Mutational series of an antibody Fv against a sulfate transporter

Target, a sulfate transporter (possibly a single domain of it): MAHYTFDIIKYTLITEEGETYKDFIEMMPSLTVQATNYIAATLKAEKAYPSDKYVHQFIDTDAEKWPANTTIF

Starting Fv, with VH and VL each numbered sequentially: VH: QVQLVQSGAEVKKPGASVKVSCKAFGYRFLFYFIHWVRQAPGQGLEWVGWINAYDADTRYAQKFQGRVTMTRDTSISTAYMELSRLRSDDTAVYYCARGTLGESRVLGSWGQGTMVTVSS VL: DIQMTQSPSSVSASVGDRVTIACQASQYIDNNLNWYQQRPGKAPQLLIYAASTLQSGVPSRFSGSGSGTDFTLTINSLQPEDFATYYCQQGKYRRLTFGGGTKLEIK

The predicted pose of the binder on its target:
Amino acid sequence: MAHYTFDIIKYTLITEEGETYKDFIEMMPSLTVQATNYIAATLKAEKAYPSDKYVHQFIDTDAEKWPANTTIF
Amino acid sequence: QVQLVQSGAEVKKPGASVKVSCKAFGYRFLFYFIHWVRQAPGQGLEWVGWINAYDADTRYAQKFQGRVTMTRDTSISTAYMELSRLRSDDTAVYYCARGTLGESRVLGSWGQGTMVTVSS
Amino acid sequence: DIQMTQSPSSVSASVGDRVTIACQASQYIDNNLNWYQQRPGKAPQLLIYAASTLQSGVPSRFSGSGSGTDFTLTINSLQPEDFATYYCQQGKYRRLTFGGGTKLEIK
């Protein structure tokens, strides 16, 4: 088991002239979950903050192997 | 402290391109839009466009459509504006500015500006 | 695009005066109107957003009012540091537009 930390930000969808984009409206407290791997951690993040209203940005883990192609702040 | 630091002044000939950078400090870069606004000498402010740092989505003012490209590199918290086919009336100070959270169309923090001079 | 018309284009006033600057949108923008102050040689700074909300650190002598298409910025007791150009900006639509600016000169 390892800990996986995500930044969580609430968004709304704005549609103008037939085009849609995300507008970020609120930064939630960071979310840390225990999981066996990154995919399991993302499923826990999805359950806590559904992706139809929240963005989950992976920040950090104490696992020995980090997820590939992860953007880090 | 939110801070936006822009690249240095540029002198260009007509027909060339310029790429201005805007490095962000003191906040979560991915969660805020970066806007570009220009000001010709002695003139008012003119909005050029925005980029959403999260997904690189962009919107440009109509007059720049086809000549401007906005990009970002999230690994170094930096936004870029490239303007092509320069002409003398593109001479201006170019500012980057950060939108505020929940008010992405409110320009709460500004870079120091980059002078771009286009002369024959 | 929405046109933003500011008036007057310039104004001269004395310290202690009350100054009012007008901004008119070509379309209904609700309260999506922001005000910026630009001192000579400096980048603009956010002064007021959502028509009437003061940005943190802005002195209470500044106030904004209006909704729809007609907006005003008021400075109640003009100070020497208020010498600047003021811009309104609509944020209703994805393509932002600025007013032409109002240059405030202090005698």
């Amino acid at each position: 088991m390892a800990h996986y930390t995500f930044d969580i930000i609430k968004y709304t969808l704005i549609t103008e002239e037939g085009e849609t984009y995300k507008d970020f409206i609120e930064m939630m407290p960071s979310l840390t979950v225990q999981a066996t791997n990154y995919i399991a951690a993302t499923l826990k993040a999805e359950k806590a903050y559904p992706s139809d209203k929240y963005v989950h940005q992976f920040i950090d883990t104490d696992a020995e192997k980090w997820p590939a192609n992860t953007t880090i702040f | 402290q939110v801070q936006l630091v822009q690249s240095g002044a540029e002198v260009k000939k007509p027909g060339a391109s310029v790429k201005v950078s805007c490095k962000a400090f003191g906040y979560r870069f991915l969660f805020y839009f970066i806007h570009w606004v220009r000001q010709a000498p002695g003139q008012g402010l003119e909005w050029v466009g925005w980029i959403n740092a999260y997904d690189a989505d962009t919107r440009y003012a109509q007059k720049f459509q086809g000549r401007v490209t906005m990009t970002r590199d999230t690994s170094i918290s930096t936004a870029y504006m490239e303007l092509s086919r320069l002409r003398s009336d593109d001479t201006a100070v170019y500012y980057c500015a950060r939108g505020t959270l929940g008010e992405s169309r409110v320009l709460g923090s500004w870079g120091q500006g980059t002078m771009v001079t286009v002369s024959s | 695009d929405i046109q933003m018309t500011q008036s007057p284009s310039s104004v001269s006033a004395s310290v202690g005066d009350r100054v009012t600057i007008a901004c008119q949108a070509s379309q209904y923008i609700d309260n999506n109107l922001n005000w910026y102050q630009q001192r000579p040689g400096k980048a603009p700074q956010l002064l007021i957003y959502a028509a009437s909300t003061l940005q943190s650190g802005v002195p209470s002598r500044f106030s904004g009012s209006g909704s729809g298409t007609d907006f005003t910025l008021t400075i109640n007791s003009l100070q020497p540091e208020d010498f600047a150009t003021y811009y309104c900006q609509q944020g209703k639509y994805r393509r932002l537009t600025f007013g032409g600016g109002t240059k405030l000169e202090i005698k």

All structures and binding outcomes described here were predicted by computation, and none was measured.

Step 1 combined VH L101N with VL Y93L. VH L101, in CDR-H3, lay against target F24, I25 and E26, whereas VL Y93, in CDR-L3, only grazed target E16. When modeled, the pair appeared to impair binding, and the starting design remained the parent sequence. The variant could not be placed reliably on the target. A polar amide was probably a poor substitute for leucine on this partly hydrophobic strand, although the mutations were not tested separately.

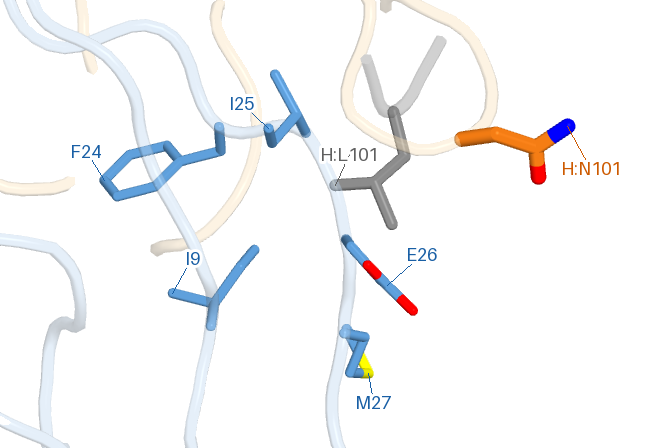
VH L101N overlaid on the parent pose, with the old side chain in gray, the new one in orange and target I9, F24, I25, E26 and M27 in blue. Only one of the repeated predictions is pictured each time, with dashes for its possible hydrogen bonds; the discussion ignores those that don't recur across predictions.

Step 2 introduced VH N52R/VL K92R. VH N52, in CDR-H2, made marginal contact with target K22 and F24, as did VL K92 with target E16. This binder was predicted to hold the target more loosely and was set aside. No dependable binding geometry emerged. An arginine near target K22 might have caused crowding or charge repulsion, but the VL mutation could also have contributed.

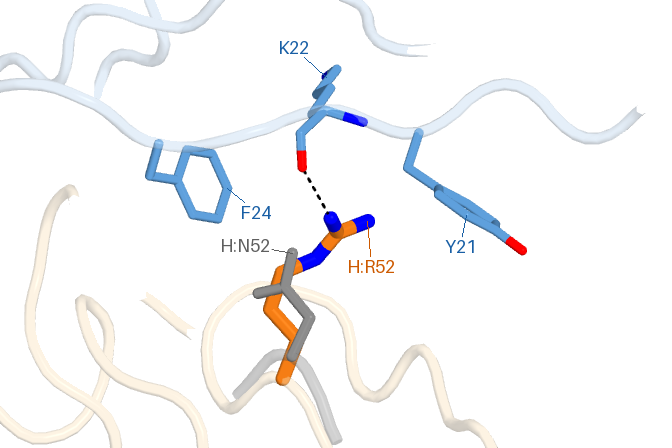
VH N52R with target Y21, K22 and F24.

In step 3, VH F33M/Y54W altered two aromatic residues: F33 in CDR-H1, which rested on target Y21, and Y54 in CDR-H2, which covered target F24 and V55. Introduced together, the mutations compromised the predicted affinity and were not kept. The modeled complex was too uncertain to show new contacts. Either the loss of the ring at VH 33 or the larger indole at VH 54 could have disturbed the fit.

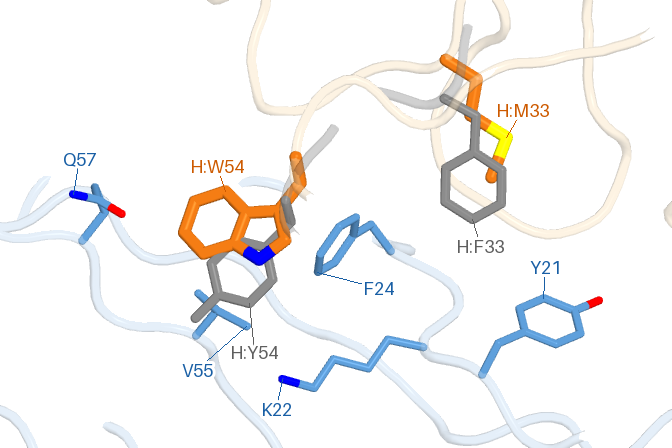
VH F33M/Y54W with target Y21, K22, F24, V55 and Q57.

Step 4 was VL R94F, in CDR-L3. The arginine formed salt bridges with target E17 and E19, lay against target E16 and Y21, and hydrogen-bonded to E16 through its backbone. Relative to the parent sequence, the computed affinity was raised greatly, and the variant became the new parent. VL F94 kept the backbone bond and lay along target E16 and E17. The ring may have suited the aliphatic portions of these glutamates, but the contacts alone did not explain so large a gain after the loss of salt bridges.

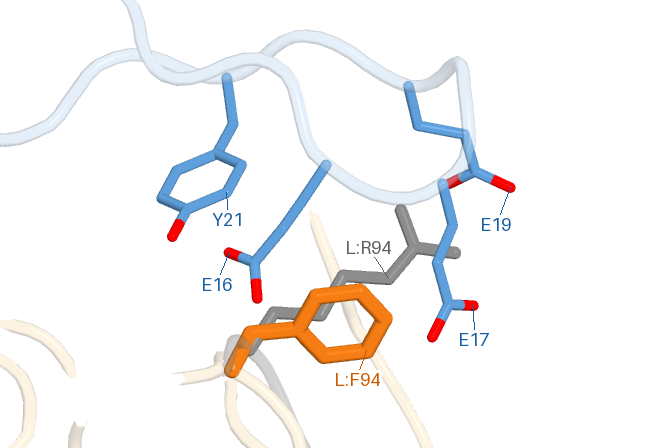
VL R94F with target E16, E17, E19 and Y21.

Step 5 made VH F31N in CDR-H1, where the phenylalanine sat among target D7, I9, M27 and Q57. With this mutation, recognition of the target was predicted to deteriorate sharply, and the parent was retained. The variant had no well-defined placement. Because only one residue changed, the result suggested that this patch of target strands depended on a large nonpolar side chain, which the small, polar asparagine could not supply.

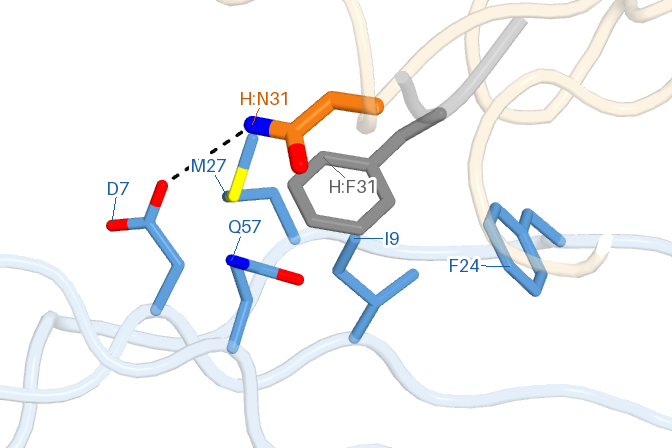
VH F31N with target D7, I9, F24, M27 and Q57.

Step 6 examined VH D57T, at a CDR-H2 aspartate that skimmed target T20 and Y21. The modeled interface was plausibly as stable as before, and the parent was unchanged. VH T57 settled against target Y21. Elsewhere, VH F31 reached target F24, VH Y54 reached target K22, and VH R59 bonded to the backbone of target E16. Hydrogen bonds from VH S104 to target D23 and from VL F94 to target E16 were lost, so gains and losses may have canceled.

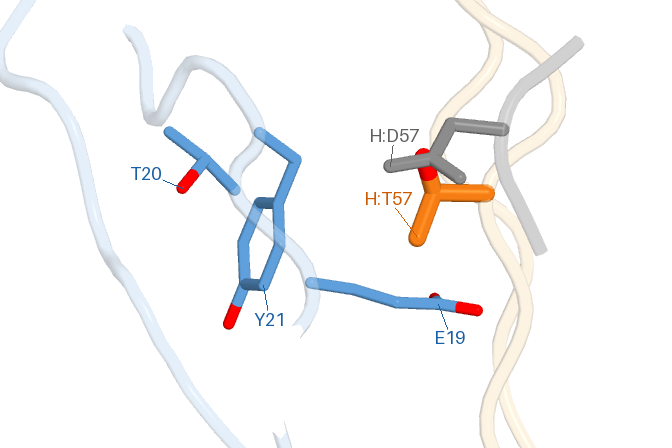
VH D57T with target E19, T20 and Y21.

Step 7 paired VH N52L with VL Y93R. In the current parent, VH N52 hydrogen-bonded to the backbone of target K22, and VL Y93 leaned on target E16. The pair appeared to enhance binding in the model, and both mutations were carried forward. VH L52 lay against target K22 and F24, while VL R93 scarcely reached E16. VH F31 exchanged target D7 for F24, VH F33 added target D23, and VH Y54 added target K22. Better nonpolar packing around the leucine was a likely contributor, though its effect was not isolated.

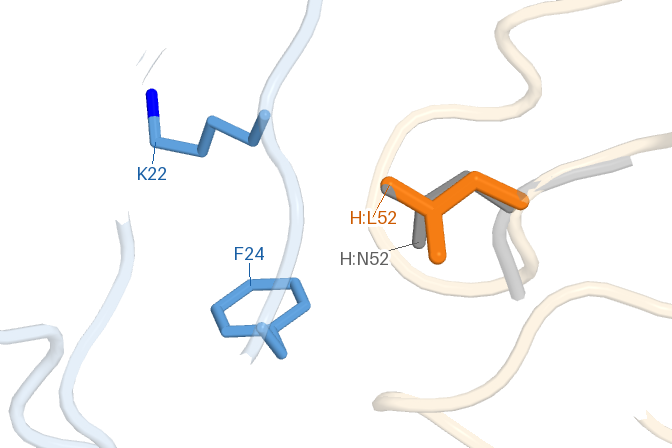
VH N52L with target K22 and F24.

Step 8 introduced VH L52I/VL F94K, replacing the leucine against target K22 and F24 and the phenylalanine against target E16 and E17. The variant was predicted to bind much like the parent sequence, which was kept. VH I52 contacted only target F24. VL K94 preserved the packing and backbone bond with target E16, added a hydrogen bond to that residue's backbone, and formed a salt bridge with target E19. A ring therefore seemed dispensable at VL 94, and positive charge alone was unlikely to explain the poorer result with arginine.

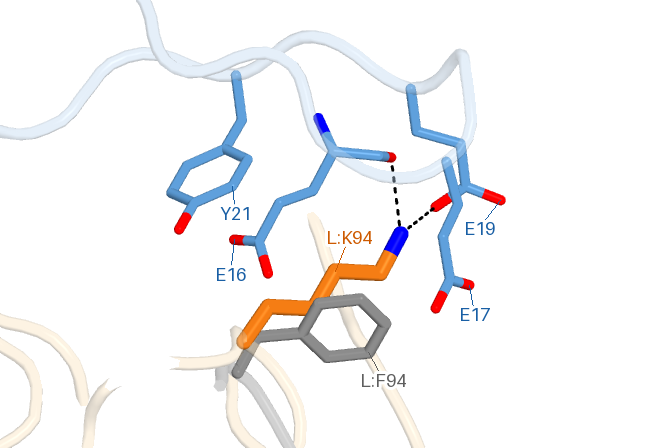
VL F94K with target E16, E17, E19 and Y21.

Step 9, VL F94Y, added a hydroxyl to the ring that lay along target E16 and E17. The mutation conserved the predicted affinity and was not adopted. VL Y94 retained the backbone bond and packing with target E16 but no longer rested on E17. The interaction with E16, shared by phenylalanine, tyrosine and lysine, may have mattered more than that with E17, although arginine had made it too.

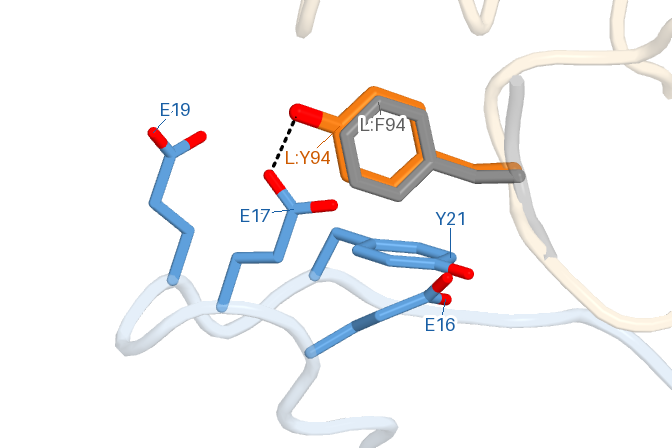
VL F94Y with target E16, E17, E19 and Y21.

Step 10 made VH A53P/D57T in CDR-H2. A53 had no persistent contact with the target, and D57 lay at the fringe of target Y21. Compared with the parent, the computed affinity was raised, and this variant became the parent sequence. The contacts did not explain the gain, as VH P53 still made no lasting contact and VH T57 only brushed Y21. Proline restricts the backbone and may have steadied the loop. D57T alone had been neutral in an earlier parent, but a joint effect remained possible.

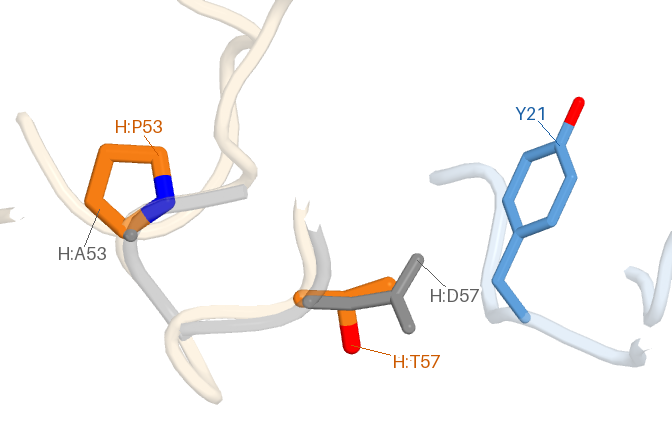
VH A53P/D57T with target Y21.

Step 11 combined VH F31H with VL R93G. VH F31 now nestled against target I9, F24 and Q57, and VL R93 had only slight contact with target E16. With both mutations made, recognition was expected to deteriorate severely, and neither was retained. No trustworthy pose was obtained. As with asparagine in step 5, a more polar residue at VH 31 probably suited the patch poorly, although glycine might also have loosened CDR-L3.

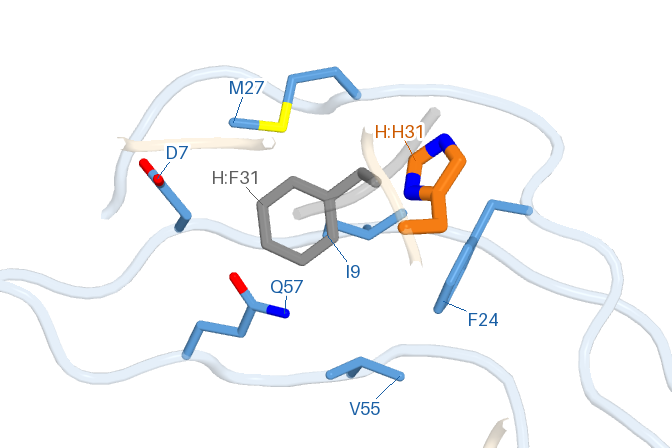
VH F31H with target D7, I9, F24, M27, V55 and Q57.

Step 12 tested VH F31V/VL F94K, removing the rings that met target I9, F24 and Q57 and target E16 and E17, respectively. The resulting interface was plausibly far less stable in the model, and the parent stood. VH V31 touched target I9 and F24 but fell short of Q57. VL K94 kept the contacts of the phenylalanine and added salt bridges with target E17 and E19. Since this lysine had been tolerated in step 8, the reduced bulk at VH 31 was the likelier cause.

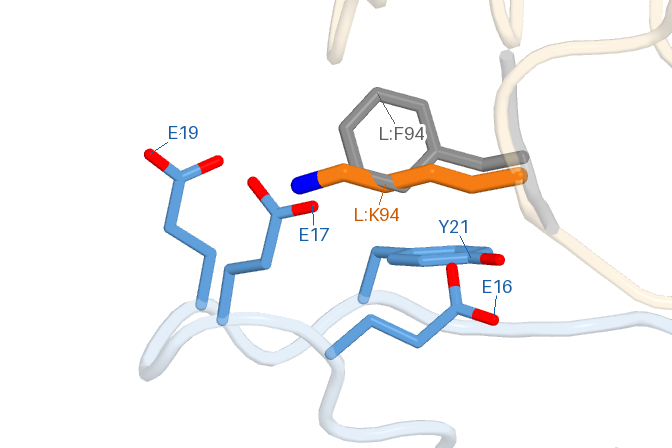
VL F94K with target E16, E17, E19 and Y21.

Step 13 introduced VH R28F/F33E in CDR-H1. R28 lay across target D7 and M27, forming a salt bridge with D7, and F33 contacted target Y21 and D23. As modeled, the mutations appeared to impair binding greatly and were discarded. VH F28 retained only target M27, and VH E33 placed a negative charge near target D23. VH R59 shifted its packing from target E19 to Y21, while VH L52 and L101 lost target K22 and M27, respectively. The missing salt bridge and the new repulsion could both have contributed.

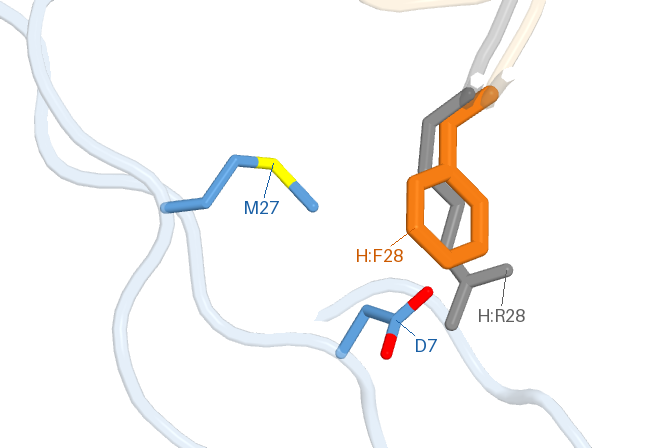
VH R28F with target D7 and M27.

Step 14, VH F31I/F33R, replaced the ring on target I9, F24 and Q57 and the ring on target Y21 and D23. This Fv was predicted to bind more loosely than the parent and was not taken further. VH I31 contacted target I9, F24 and M27, and VH R33 formed a salt bridge with target D23 and a hydrogen bond to the backbone of target K22. VH R59 gained target Y21, but VH L30 lost target Q57 and VH L101 lost target M27. The new polar contacts apparently did not offset the altered packing, though neither mutation was assessed alone.

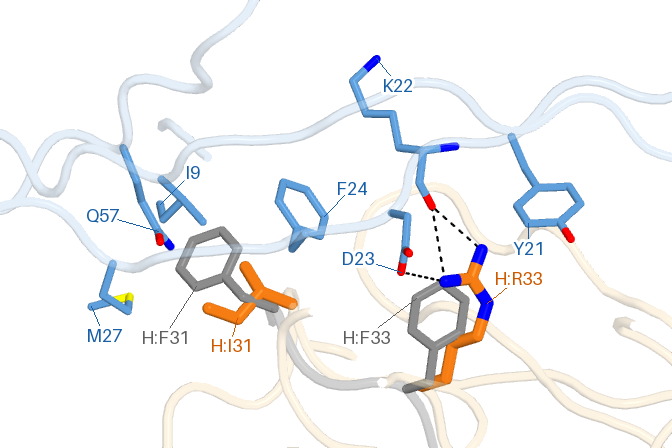
VH F31I/F33R with target I9, Y21, K22, D23, F24, M27 and Q57.

Step 15 made VH F33M by itself, at the ring adjoining target Y21 and D23. It gave a conserved predicted affinity, and the parent stayed in place. VH M33 held on to target Y21 but not D23, suggesting that a flexible hydrophobic side chain could cover the tyrosine adequately. This also pointed to VH Y54W as the more probable liability in step 3, although the parent had since changed.

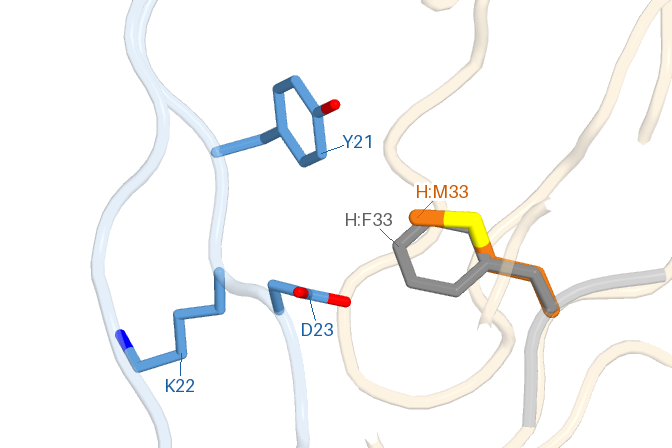
VH F33M with target Y21, K22 and D23.

Step 16 introduced VH R28G/R59A. R28 paired with target D7 and touched target M27, while R59, in CDR-H2, lay against target E19 in a salt bridge. Relative to the parent sequence, the computed affinity was lowered substantially, and the variant was dropped. Neither small residue maintained contact with the target. The loss of charge pairing was a likely reason, but the share of each arginine, and of added flexibility from glycine, was unresolved.

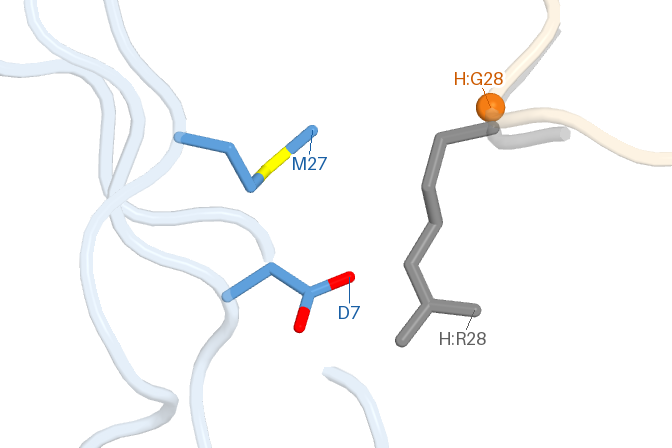
VH R28G with target D7 and M27.

Step 17 examined VH L30Q/Y54R. L30, in CDR-H1, abutted target Q57, and Y54 spanned target K22, F24 and V55. The predicted interface was plausibly much less stable afterward, and the parent was retained. VH Q30 still met target Q57, and VH R54 contacted target F24 and V55 and hydrogen-bonded to Q57. Neither VH R54 nor VH L52 now rested against target K22. Greater polarity beside a hydrophobic patch, and a positive charge near that lysine, may have outweighed the new bond.

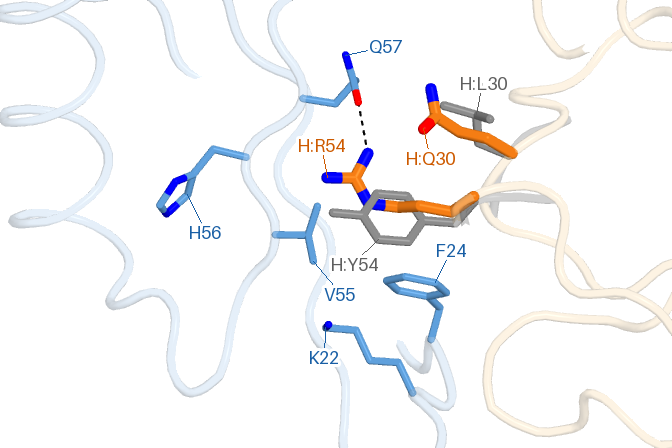
VH L30Q/Y54R with target K22, F24, V55, H56 and Q57.

Step 18 paired VH F31H with VL R93Y, changing the phenylalanine on target I9, F24 and Q57 and the arginine at the edge of target E16. With these mutations, recognition was predicted to deteriorate greatly, and the parent was kept. The variant's position on the target remained uncertain. Histidine at VH 31 had now accompanied a large loss with either glycine or tyrosine at VL 93, making it the probable common cause.

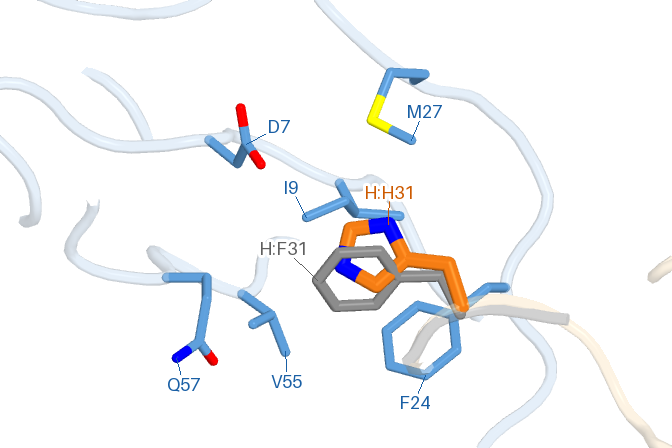
VH F31H overlaid on the parent pose, with target D7, I9, F24, M27, V55 and Q57.

The best design overall was that of step 10, carrying VH N52L/A53P/D57T and VL Y93R/R94F. It was predicted to bind far better than the starting Fv, and its interface was modeled with moderate confidence.

Its sequence was: VH: QVQLVQSGAEVKKPGASVKVSCKAFGYRFLFYFIHWVRQAPGQGLEWVGWILPYDATTRYAQKFQGRVTMTRDTSISTAYMELSRLRSDDTAVYYCARGTLGESRVLGSWGQGTMVTVSS VL: DIQMTQSPSSVSASVGDRVTIACQASQYIDNNLNWYQQRPGKAPQLLIYAASTLQSGVPSRFSGSGSGTDFTLTINSLQPEDFATYYCQQGKRFRLTFGGGTKLEIK

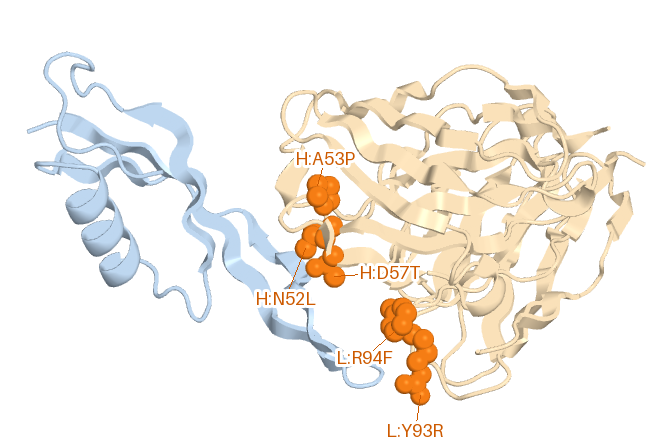
The whole final complex, with the target in pale blue, the binder in pale orange and side chains that differ from the start as orange spheres.

Taken together, the predictions favored nonpolar coverage of the target's exposed strands, flanked by charge pairs. The clearest preference was for phenylalanine at VH 31, against target I9, F24 and Q57. Phenylalanine or methionine served at VH 33 over target Y21. Evidence from paired mutations supported leucine or isoleucine at VH 52, tyrosine at VH 54 and leucine at VH 101 around target F24, along with VH L30, the VH P53/T57 combination, and arginines at VH 28 and 59 facing target D7 and E19. At VL 94, beside target E16, phenylalanine was strongly preferred to arginine, with tyrosine and apparently lysine comparable to it. VH W50, G102, S104 and R105 and VL R95 also contacted the target but were never varied.

The predictions disfavored smaller or more polar residues at VH 31. Within paired mutations, they also disfavored polar replacements around target F24, a charge at VH 33, tryptophan at VH 54 and removal of the flanking arginines. Additional salt bridges did not reliably improve predicted binding, particularly when hydrophobic packing was given up at the same time.